Engineer: The target is the bacterial circadian clock protein KaiB: MSRYRFTLFVAGDTARSQRAYASLRRICRERLGDEFEIELVDVVSEPEKAEAHRILTTPTVLKEHPEPRRRITGDLSDATRVMAALGMEPGWPDLLHPA

The starting antibody Fv is: VH: EVQLVQSGAEVKKPGASVKVSCKASGYRFGKHEYYWVRQAPGQGLEWIGEIAPLVSYRNFNEKFKSRATLTVDTSTSTAYLELSSLRSEDTAVYYCARENSHDYWGQGTLVTVSS VL: DIQMTQSPSSLSASVGDRVTITCKASQNVGIVVAWFQQKPGKAPKGLIYSASRLHSGVPSRFSGSGSGTDFTLTISSLQPEDFATYYCQQTGGTPKTFGQGTKVEIK

Folding the sequences together gives this model.
């Protein structure tokens, strides 16, 4: 499978966690259409996954596929910052609104 | 193996509410979005809304937003759709489905609204 | 709401026929269109996502194409198990609307 894969680490069901998910989902939908998957990990209920990936703060996004792997921590509301950090450069196709 | 098993058929009077359950098995429940679709007899499919359980993310078809509630119980790996102020045009089979590349659907729940 | 209009509403075909079903979006949806198969009394089954990508386990006789507003599902050689109703869906906007369906019947 050649879909983009992301993991979003959050700490519990909070307004911060909801905003992080909504922001990442919006960015992915705008740039990737249906060509992405987001796996959610609650570090409170799954601390071992957070440890395995060295997650120190939340929210944290890992872009797991395609290479290169990237991560961004903190506020995900700035789409330009998120895209740059995850290697989703300006000029990636807008799959929802091409041309 | 992923299975989505829905609650049984229901008969309701106009003005009542119904709560349809969708139990997930074979997966960690909270990792993915779930969505709901309905199909009136002899009609096409209508998207109702979606939920991401871990973060209380919800998104609705505006048509249903005032009457539909999407909830989850993570301890039982179950998603719920509650539809209030039922009318005869709400008679339909209600499906839950999981969003990912494998396209998993529940078996459907018939809700009949009649006086 | 983005409307999805399928053509034809129904068709009759024989085993071995090439079947083509079209779907037109009321506005540009890029490639974010899915196709589903539904048999009577059963839940829909996903066939195609992102206009042309087959779901795992879907036979290669199914194919999808298109972008923007015009989309096509093709069955290259119709099999007995393919007699069903087919739906397109756009997933780019909210609500994620379906076409009205195309019933494929035995000739």
């Amino acid at each position: 499978m050649s879909r983009y894969r992301f993991t979003l680490f959050v700490a519990g069901d909070t307004a911060r966690s909801q905003r992080a998910y909504a922001s990442l989902r919006r960015i992915c939908r705008e740039r990737l259409g249906d060509e992405f998957e987001i796996e959610l990990v609650d570090v409170v209920s799954e601390p071992e996954k957070a440890e395995a990936h060295r997650i120190l703060t939340t929210p944290t996004v890992l872009k797991e596929h395609p290479e290169p792997r990237r991560r961004i921590t903190g506020d995900l509301s700035d789409a330009t910052r998120v895209m740059a950090a995850l290697g989703m450069e300006p000029g990636w196709p807008d799959l929802l609104h091409p041309a | 193996e992923v299975q989505l098993v829905q609650s049984g058929a229901e008969v309701k009077k106009p003005g009542a509410s119904v709560k349809v359950s969708c139990k997930a098995s074979g997966y960690r429940f909270g990792k993915h979005e779930y969505y709901w679709v309905r199909q009136a007899p002899g009609q096409g499919l209508e998207w109702i809304g979606e939920i991401a359980p871990l973060v209380s993310y919800r998104n609705f078809n505006e048509k249903f937003k005032s009457r539909a509630t999407l909830t989850v119980d993570t301890s039982t790996s179950t998603a719920y759709l509650e539809l209030s102020s039922l009318r005869s045009e709400d008679t339909a089979v209600y499906y839950c489905a999981r969003e990912n590349s494998h396209d998993y659907w529940g078996q459907g729940t018939l809700v009949t609204v009649s006086s | 709401d983005i409307q999805m209009t399928q053509s034809p509403s129904s068709l009759s075909a024989s085993v071995g026929d090439r079947v083509t079903i079209t779907c037109k979006a009321s506005q540009n949806v890029g490639i974010v269109v899915a196709w589903f198969q539904q048999k009577p009394g059963k839940a829909p089954k996903g066939l195609i996502y992102s206009a042309s990508r087959l779901h795992s386990g879907v036979p290669s006789r199914f194919s999808g194409s298109g972008s923007g507003t015009d989309f096509t599902l093709t069955i290259s050689s119709l099999q007995p198990e393919d007699f069903a109703t087919y739906y397109c869906q756009q997933t780019g906007g909210t609500p994620k609307t379906f076409g009205q369906g195309t019933k494929v019947e035995i000739k």

Where does it sit?

Analyst: Across KaiB's helix bearing Tyr21, Arg25 and Arg29, the loop around Asp34, and the strand containing Glu39 and Leu40. All structures and binding outcomes here are computed predictions, not assay results. Numbering is sequential along each chain. Antibody residues are marked heavy or light; the rest are KaiB's.

Engineer: What about heavy arginine 28 to asparagine, serine 56 to glycine and tyrosine 57 to leucine?

Analyst: Heavy Arg28 lies near Lys49, heavy Ser56 hydrogen-bonds to Asp13, and heavy Tyr57 rests against Tyr21, Ala22 and Arg25. This variant scores below the template, our running best. No reliable pose emerges to explain why.

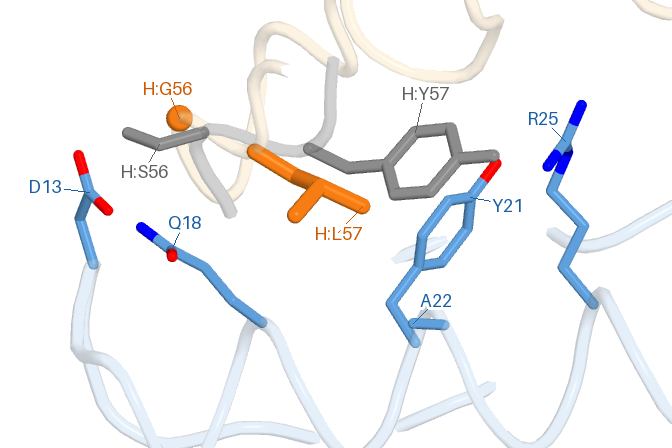
Heavy tyrosine 57 to leucine and serine 56 to glycine near Asp13 and Tyr21, with old side chains gray, new ones orange and KaiB residues blue. Each close-up shows one of several predicted models, with close polar atoms joined by dashes; some don't hold up in repeat predictions, and the text doesn't count them.

Engineer: Heavy glycine 30 to proline and tyrosine 57 to arginine, with light tyrosine 49 to proline?

Analyst: Heavy Gly30 grazes Leu40, heavy Tyr57 meets the helix, and light Tyr49 brushes Met1 and Glu35. Predicted binding weakens, and the placement is uncertain. The prolines might distort the backbone, but no substitution is isolated.

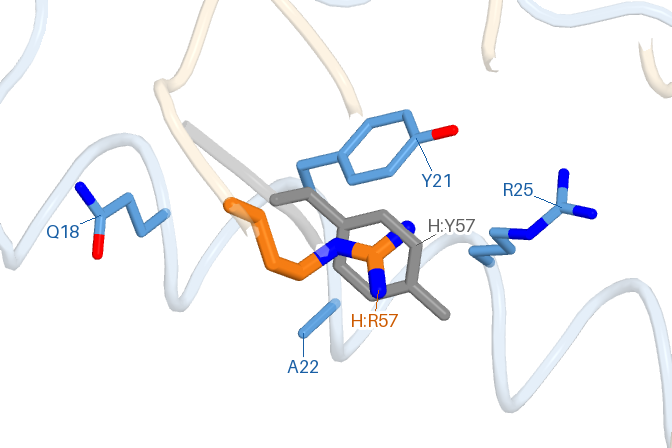
Heavy tyrosine 57 to arginine, near Tyr21 and Arg25.

Engineer: And heavy tyrosine 57 to leucine alone?

Analyst: The ring covers Tyr21, Ala22 and Arg25. The variant scores about level, so the template stays. Leucine retains only Tyr21, suggesting the ring is dispensable.

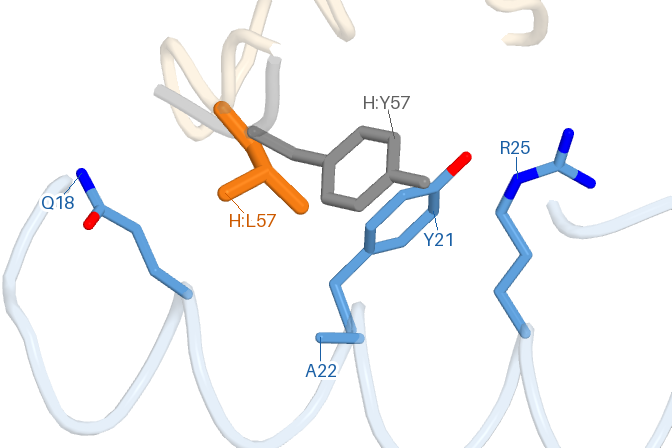
Heavy tyrosine 57 to leucine, beside Tyr21, Ala22 and Arg25.

Engineer: Heavy alanine 52 to leucine and serine 56 to glycine, plus light glycine 92 to leucine?

Analyst: Heavy Ala52 touches Tyr21, heavy Ser56 bonds to Asp13, and light Gly92 skims Arg29 and Leu96. The variant is predicted to bind more tightly and becomes the template. Heavy Leu52 spans Tyr21 and Leu40, while light Leu92 meets Leu96. Added hydrophobic contact plausibly outweighs the lost Asp13 bond.

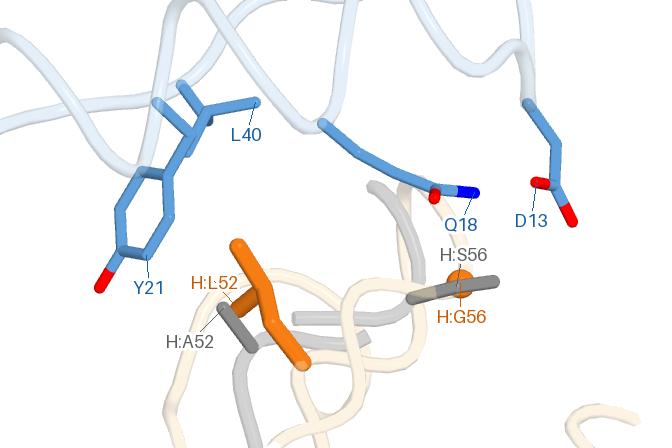
Heavy alanine 52 to leucine and serine 56 to glycine, with Asp13, Tyr21 and Leu40.

Engineer: Heavy lysine 31 to histidine and tyrosine 57 to serine, with light serine 50 to arginine?

Analyst: Heavy Lys31 forms salt bridges with Glu39 and Glu46, heavy Tyr57 contacts Tyr21 and Ala22, and light Ser50 hydrogen-bonds to Asp34. This scores far below the template, without a dependable pose. Lost charge pairing, reduced packing or crowding could each contribute.

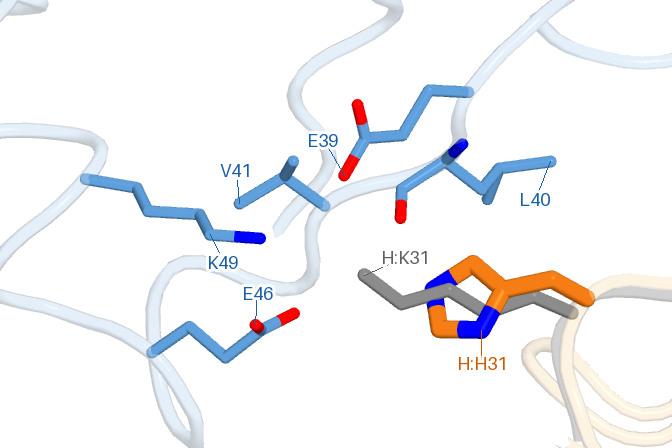
Heavy lysine 31 to histidine, overlaid on the template's pose near Glu39 and Glu46.

Engineer: What of heavy leucine 54 to isoleucine and valine 55 to serine?

Analyst: Heavy Leu54 lies against Leu40 and Asp42, and heavy Val55 against Ser17 and Gln18. The pair is predicted to diminish binding greatly. With no trustworthy structure, disrupted nonpolar packing is only a guess.

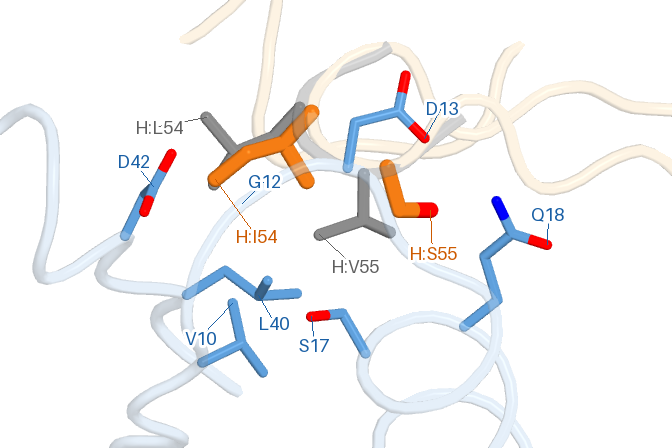
Heavy leucine 54 to isoleucine and valine 55 to serine, overlaid on the template's pose near Gln18 and Leu40.

Engineer: Light valine 32 to glutamine?

Analyst: The valine just reaches Arg29 and Gly33. The variant is predicted to bind more weakly. Glutamine touches both more fully, so the contacts don't explain the decline.

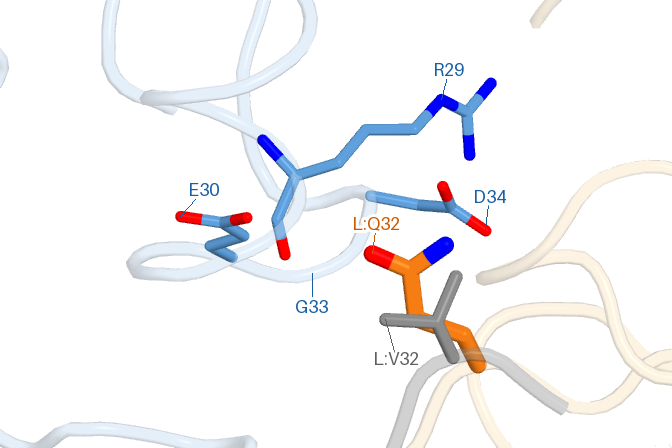
Light valine 32 to glutamine, beside Arg29 and Gly33.

Engineer: Light lysine 96 to tyrosine?

Analyst: The lysine sits near Arg25, another positive charge. This substitution is predicted to boost binding and is kept. Tyrosine hydrogen-bonds to Arg25 and Arg29, probably replacing repulsion with attraction.

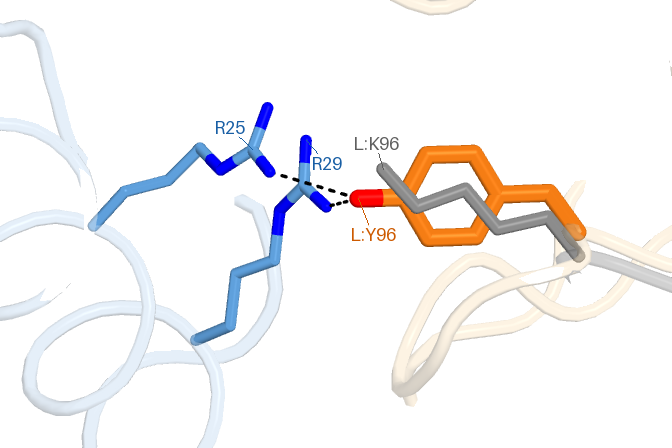
Light lysine 96 to tyrosine, with Arg25 and Arg29.

Engineer: Heavy glycine 30 to arginine with light threonine 91 to arginine?

Analyst: The glycine has no consistent partner, and the threonine's backbone bonds to Arg29. The variant scores above the template and replaces it. Light Arg91 keeps that bond and adds a salt bridge to Asp34, perhaps offsetting its closeness to positive Arg29. Heavy Arg30 only grazes Asp42 and Ser45, though their contributions aren't separated.

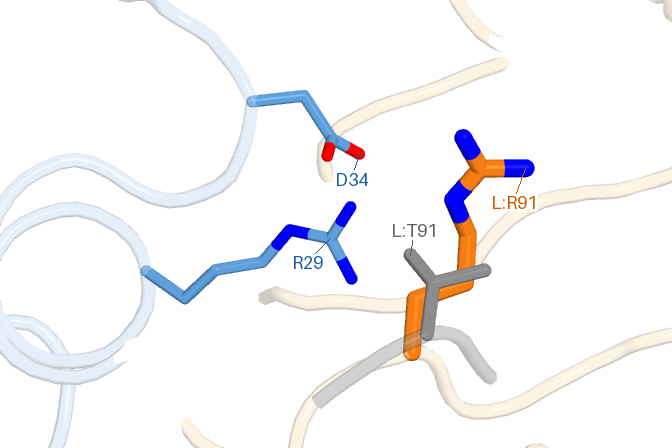
Light threonine 91 to arginine, near Arg29 and Asp34.

Engineer: Heavy tyrosine 57 to leucine again, with light glycine 30 to tyrosine and valine 32 to serine?

Analyst: Heavy Tyr57 now contacts Gln18, Tyr21, Ala22 and Arg25. Light Gly30 brushes Leu95 and Leu96, and light Val32 touches Gly33. Predicted binding tightens, and all three carry forward. Heavy Leu57 retains Gln18 and Tyr21, light Tyr30 leans on Glu30, and light Ser32 hydrogen-bonds to Arg29's backbone. The leucine's earlier neutrality points tentatively toward the light pair.

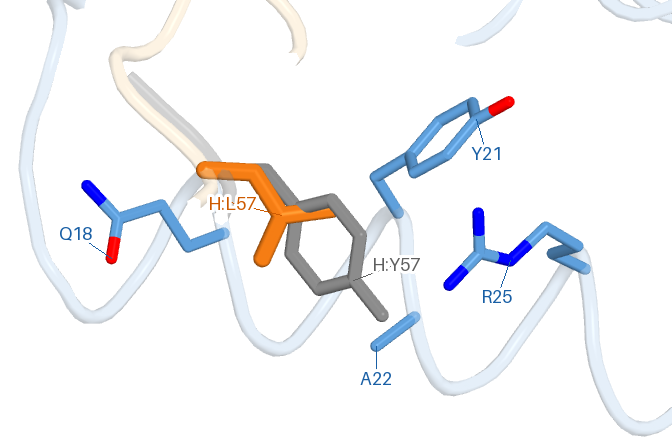
Heavy tyrosine 57 to leucine, beside Gln18 and Tyr21.

Engineer: Heavy glutamate 33 to valine and light tyrosine 49 to arginine?

Analyst: The glutamate hydrogen-bonds to Tyr21 and pairs with Arg25. The tyrosine, a framework residue, skims Asp34 and Glu35. This variant scores above the template and takes its place. Heavy Val33 rests against Tyr21, light Arg49 forms a salt bridge with Glu35, and heavy Glu99 picks up Arg25, possibly compensating for the removed glutamate.

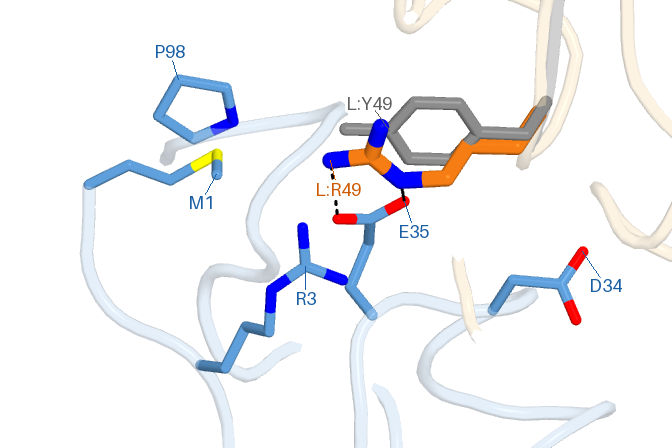
Light tyrosine 49 to arginine, near Arg3, Asp34 and Glu35.

Engineer: Heavy valine 33 to glutamine with light tyrosine 96 to aspartate?

Analyst: The valine touches Tyr21, while the tyrosine bonds to Arg25 and Arg29. Together the substitutions are predicted to diminish binding. Glutamine hydrogen-bonds to Tyr21 and Arg25, but aspartate finds no lasting partner. Despite its complementary charge, it may be too short.

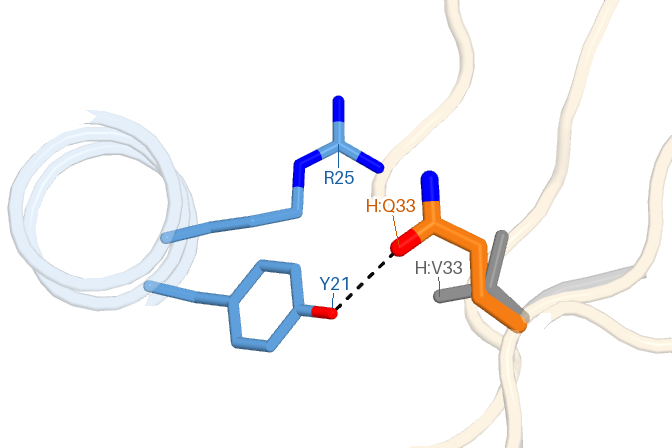
Heavy valine 33 to glutamine, with Tyr21 and Arg25.

Engineer: Light arginine 49 to asparagine and arginine 53 to tryptophan?

Analyst: Light Arg49 contacts Asp34 and pairs with Glu35; light Arg53 bonds to Leu95's backbone. Predicted binding is essentially unchanged, so neither is adopted. Asparagine retains Asp34, and tryptophan covers Arg3, Glu35 and Leu96, perhaps balancing the lost salt bridge.

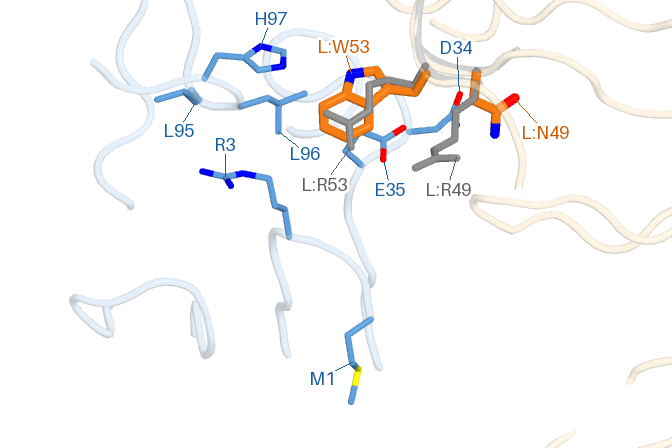
Light arginine 49 to asparagine and arginine 53 to tryptophan, near Arg3, Glu35 and Leu96.

Engineer: Heavy serine 101 to isoleucine and light serine 32 to alanine?

Analyst: These serines hydrogen-bond to Arg3 and Arg29's backbone, respectively. The variant scores about even, leaving the template in place. Each replacement lies against the same partner, suggesting neither bond is essential.

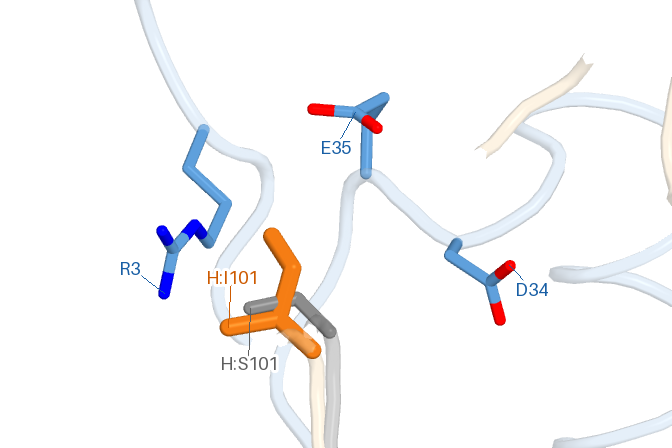
Heavy serine 101 to isoleucine, beside Arg3.

Engineer: Heavy lysine 31 to arginine, with light arginine 91 to tyrosine and leucine 92 to arginine?

Analyst: Heavy Lys31 engages Glu39, Glu46 and Leu40, light Arg91 engages Arg29 and Asp34, and light Leu92 lies along Arg26, Arg29 and Glu30. The variant is predicted to bind far more weakly. Heavy Arg31 keeps the salt bridges but loses Leu40, light Tyr91 hydrogen-bonds to Asp34 without charge pairing, and light Arg92 trades packing for a Glu30 salt bridge. Lost close fit may matter more than that new pairing.

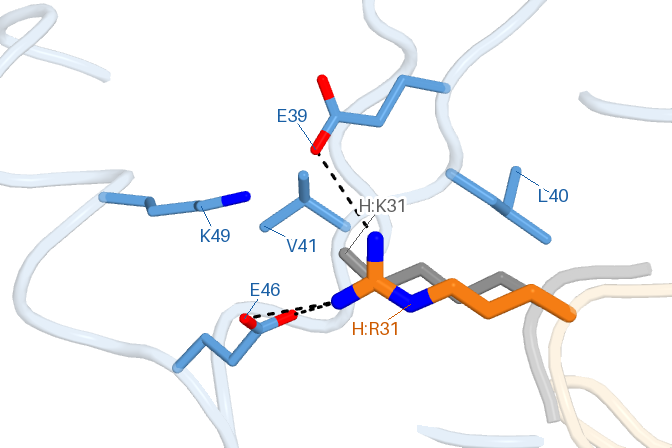
Heavy lysine 31 to arginine, with Glu39, Leu40 and Glu46.

Engineer: Heavy arginine 28 to methionine and serine 101 to tyrosine?

Analyst: The arginine pairs with Glu39 near Lys49, and the serine bonds to Arg3. Predicted binding holds steady, and the template stays. Methionine makes no consistent contact, while tyrosine rests against Arg3. Relieved repulsion and new packing may offset the lost bonds.

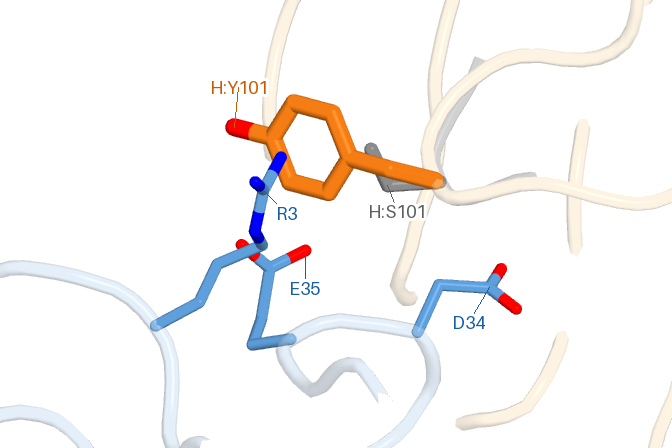
Heavy serine 101 to tyrosine, near Arg3, Asp34 and Glu35.

Engineer: Which design is best overall?

Analyst: The current template, which scores far above the start with a confidently modelled interface: VH: EVQLVQSGAEVKKPGASVKVSCKASGYRFRKHVYYWVRQAPGQGLEWIGEILPLVGLRNFNEKFKSRATLTVDTSTSTAYLELSSLRSEDTAVYYCARENSHDYWGQGTLVTVSS VL: DIQMTQSPSSLSASVGDRVTITCKASQNVYISVAWFQQKPGKAPKGLIRSASRLHSGVPSRFSGSGSGTDFTLTISSLQPEDFATYYCQQRLGTPYTFGQGTKVEIK

It carries heavy Arg30, Val33, Leu52, Gly56 and Leu57, and light Tyr30, Ser32, Arg49, Arg91, Leu92 and Tyr96.

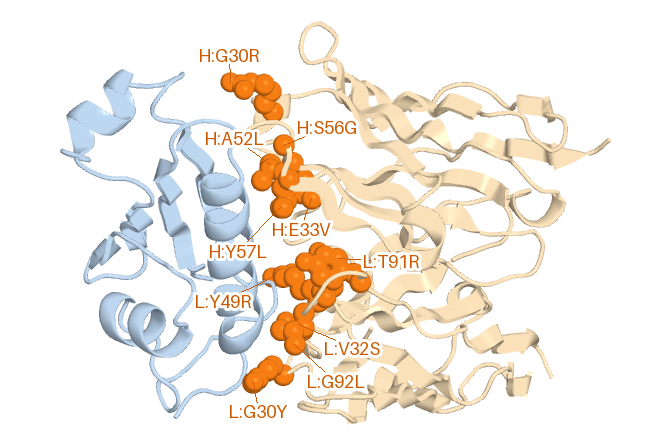
The final complex, with KaiB pale blue, the antibody pale orange and side chains differing from the start as orange spheres.

Engineer: What does KaiB want from a binder?

Analyst: The predictions favor nonpolar side chains at heavy 33, 52, 54, 55 and 57, around Tyr21 and Leu40. They favor positive charges facing acidic patches: heavy Lys31 at Glu39 and Glu46, light Arg91 at Asp34, and light Arg49 at Glu35. Arg25 and Arg29 suit heavy Glu50, heavy Glu99 and light Tyr96, with light Leu92 packing alongside and a small residue at light 32.

They disfavor lysine at light 96 and glutamine at light 32. Less certainly, because these substitutions come in groups, they argue against aspartate at light 96, prolines at heavy 30 and light 49, and disturbing heavy Lys31, the heavy Leu54 and Val55 pair, or the light Arg91 and Leu92 pair.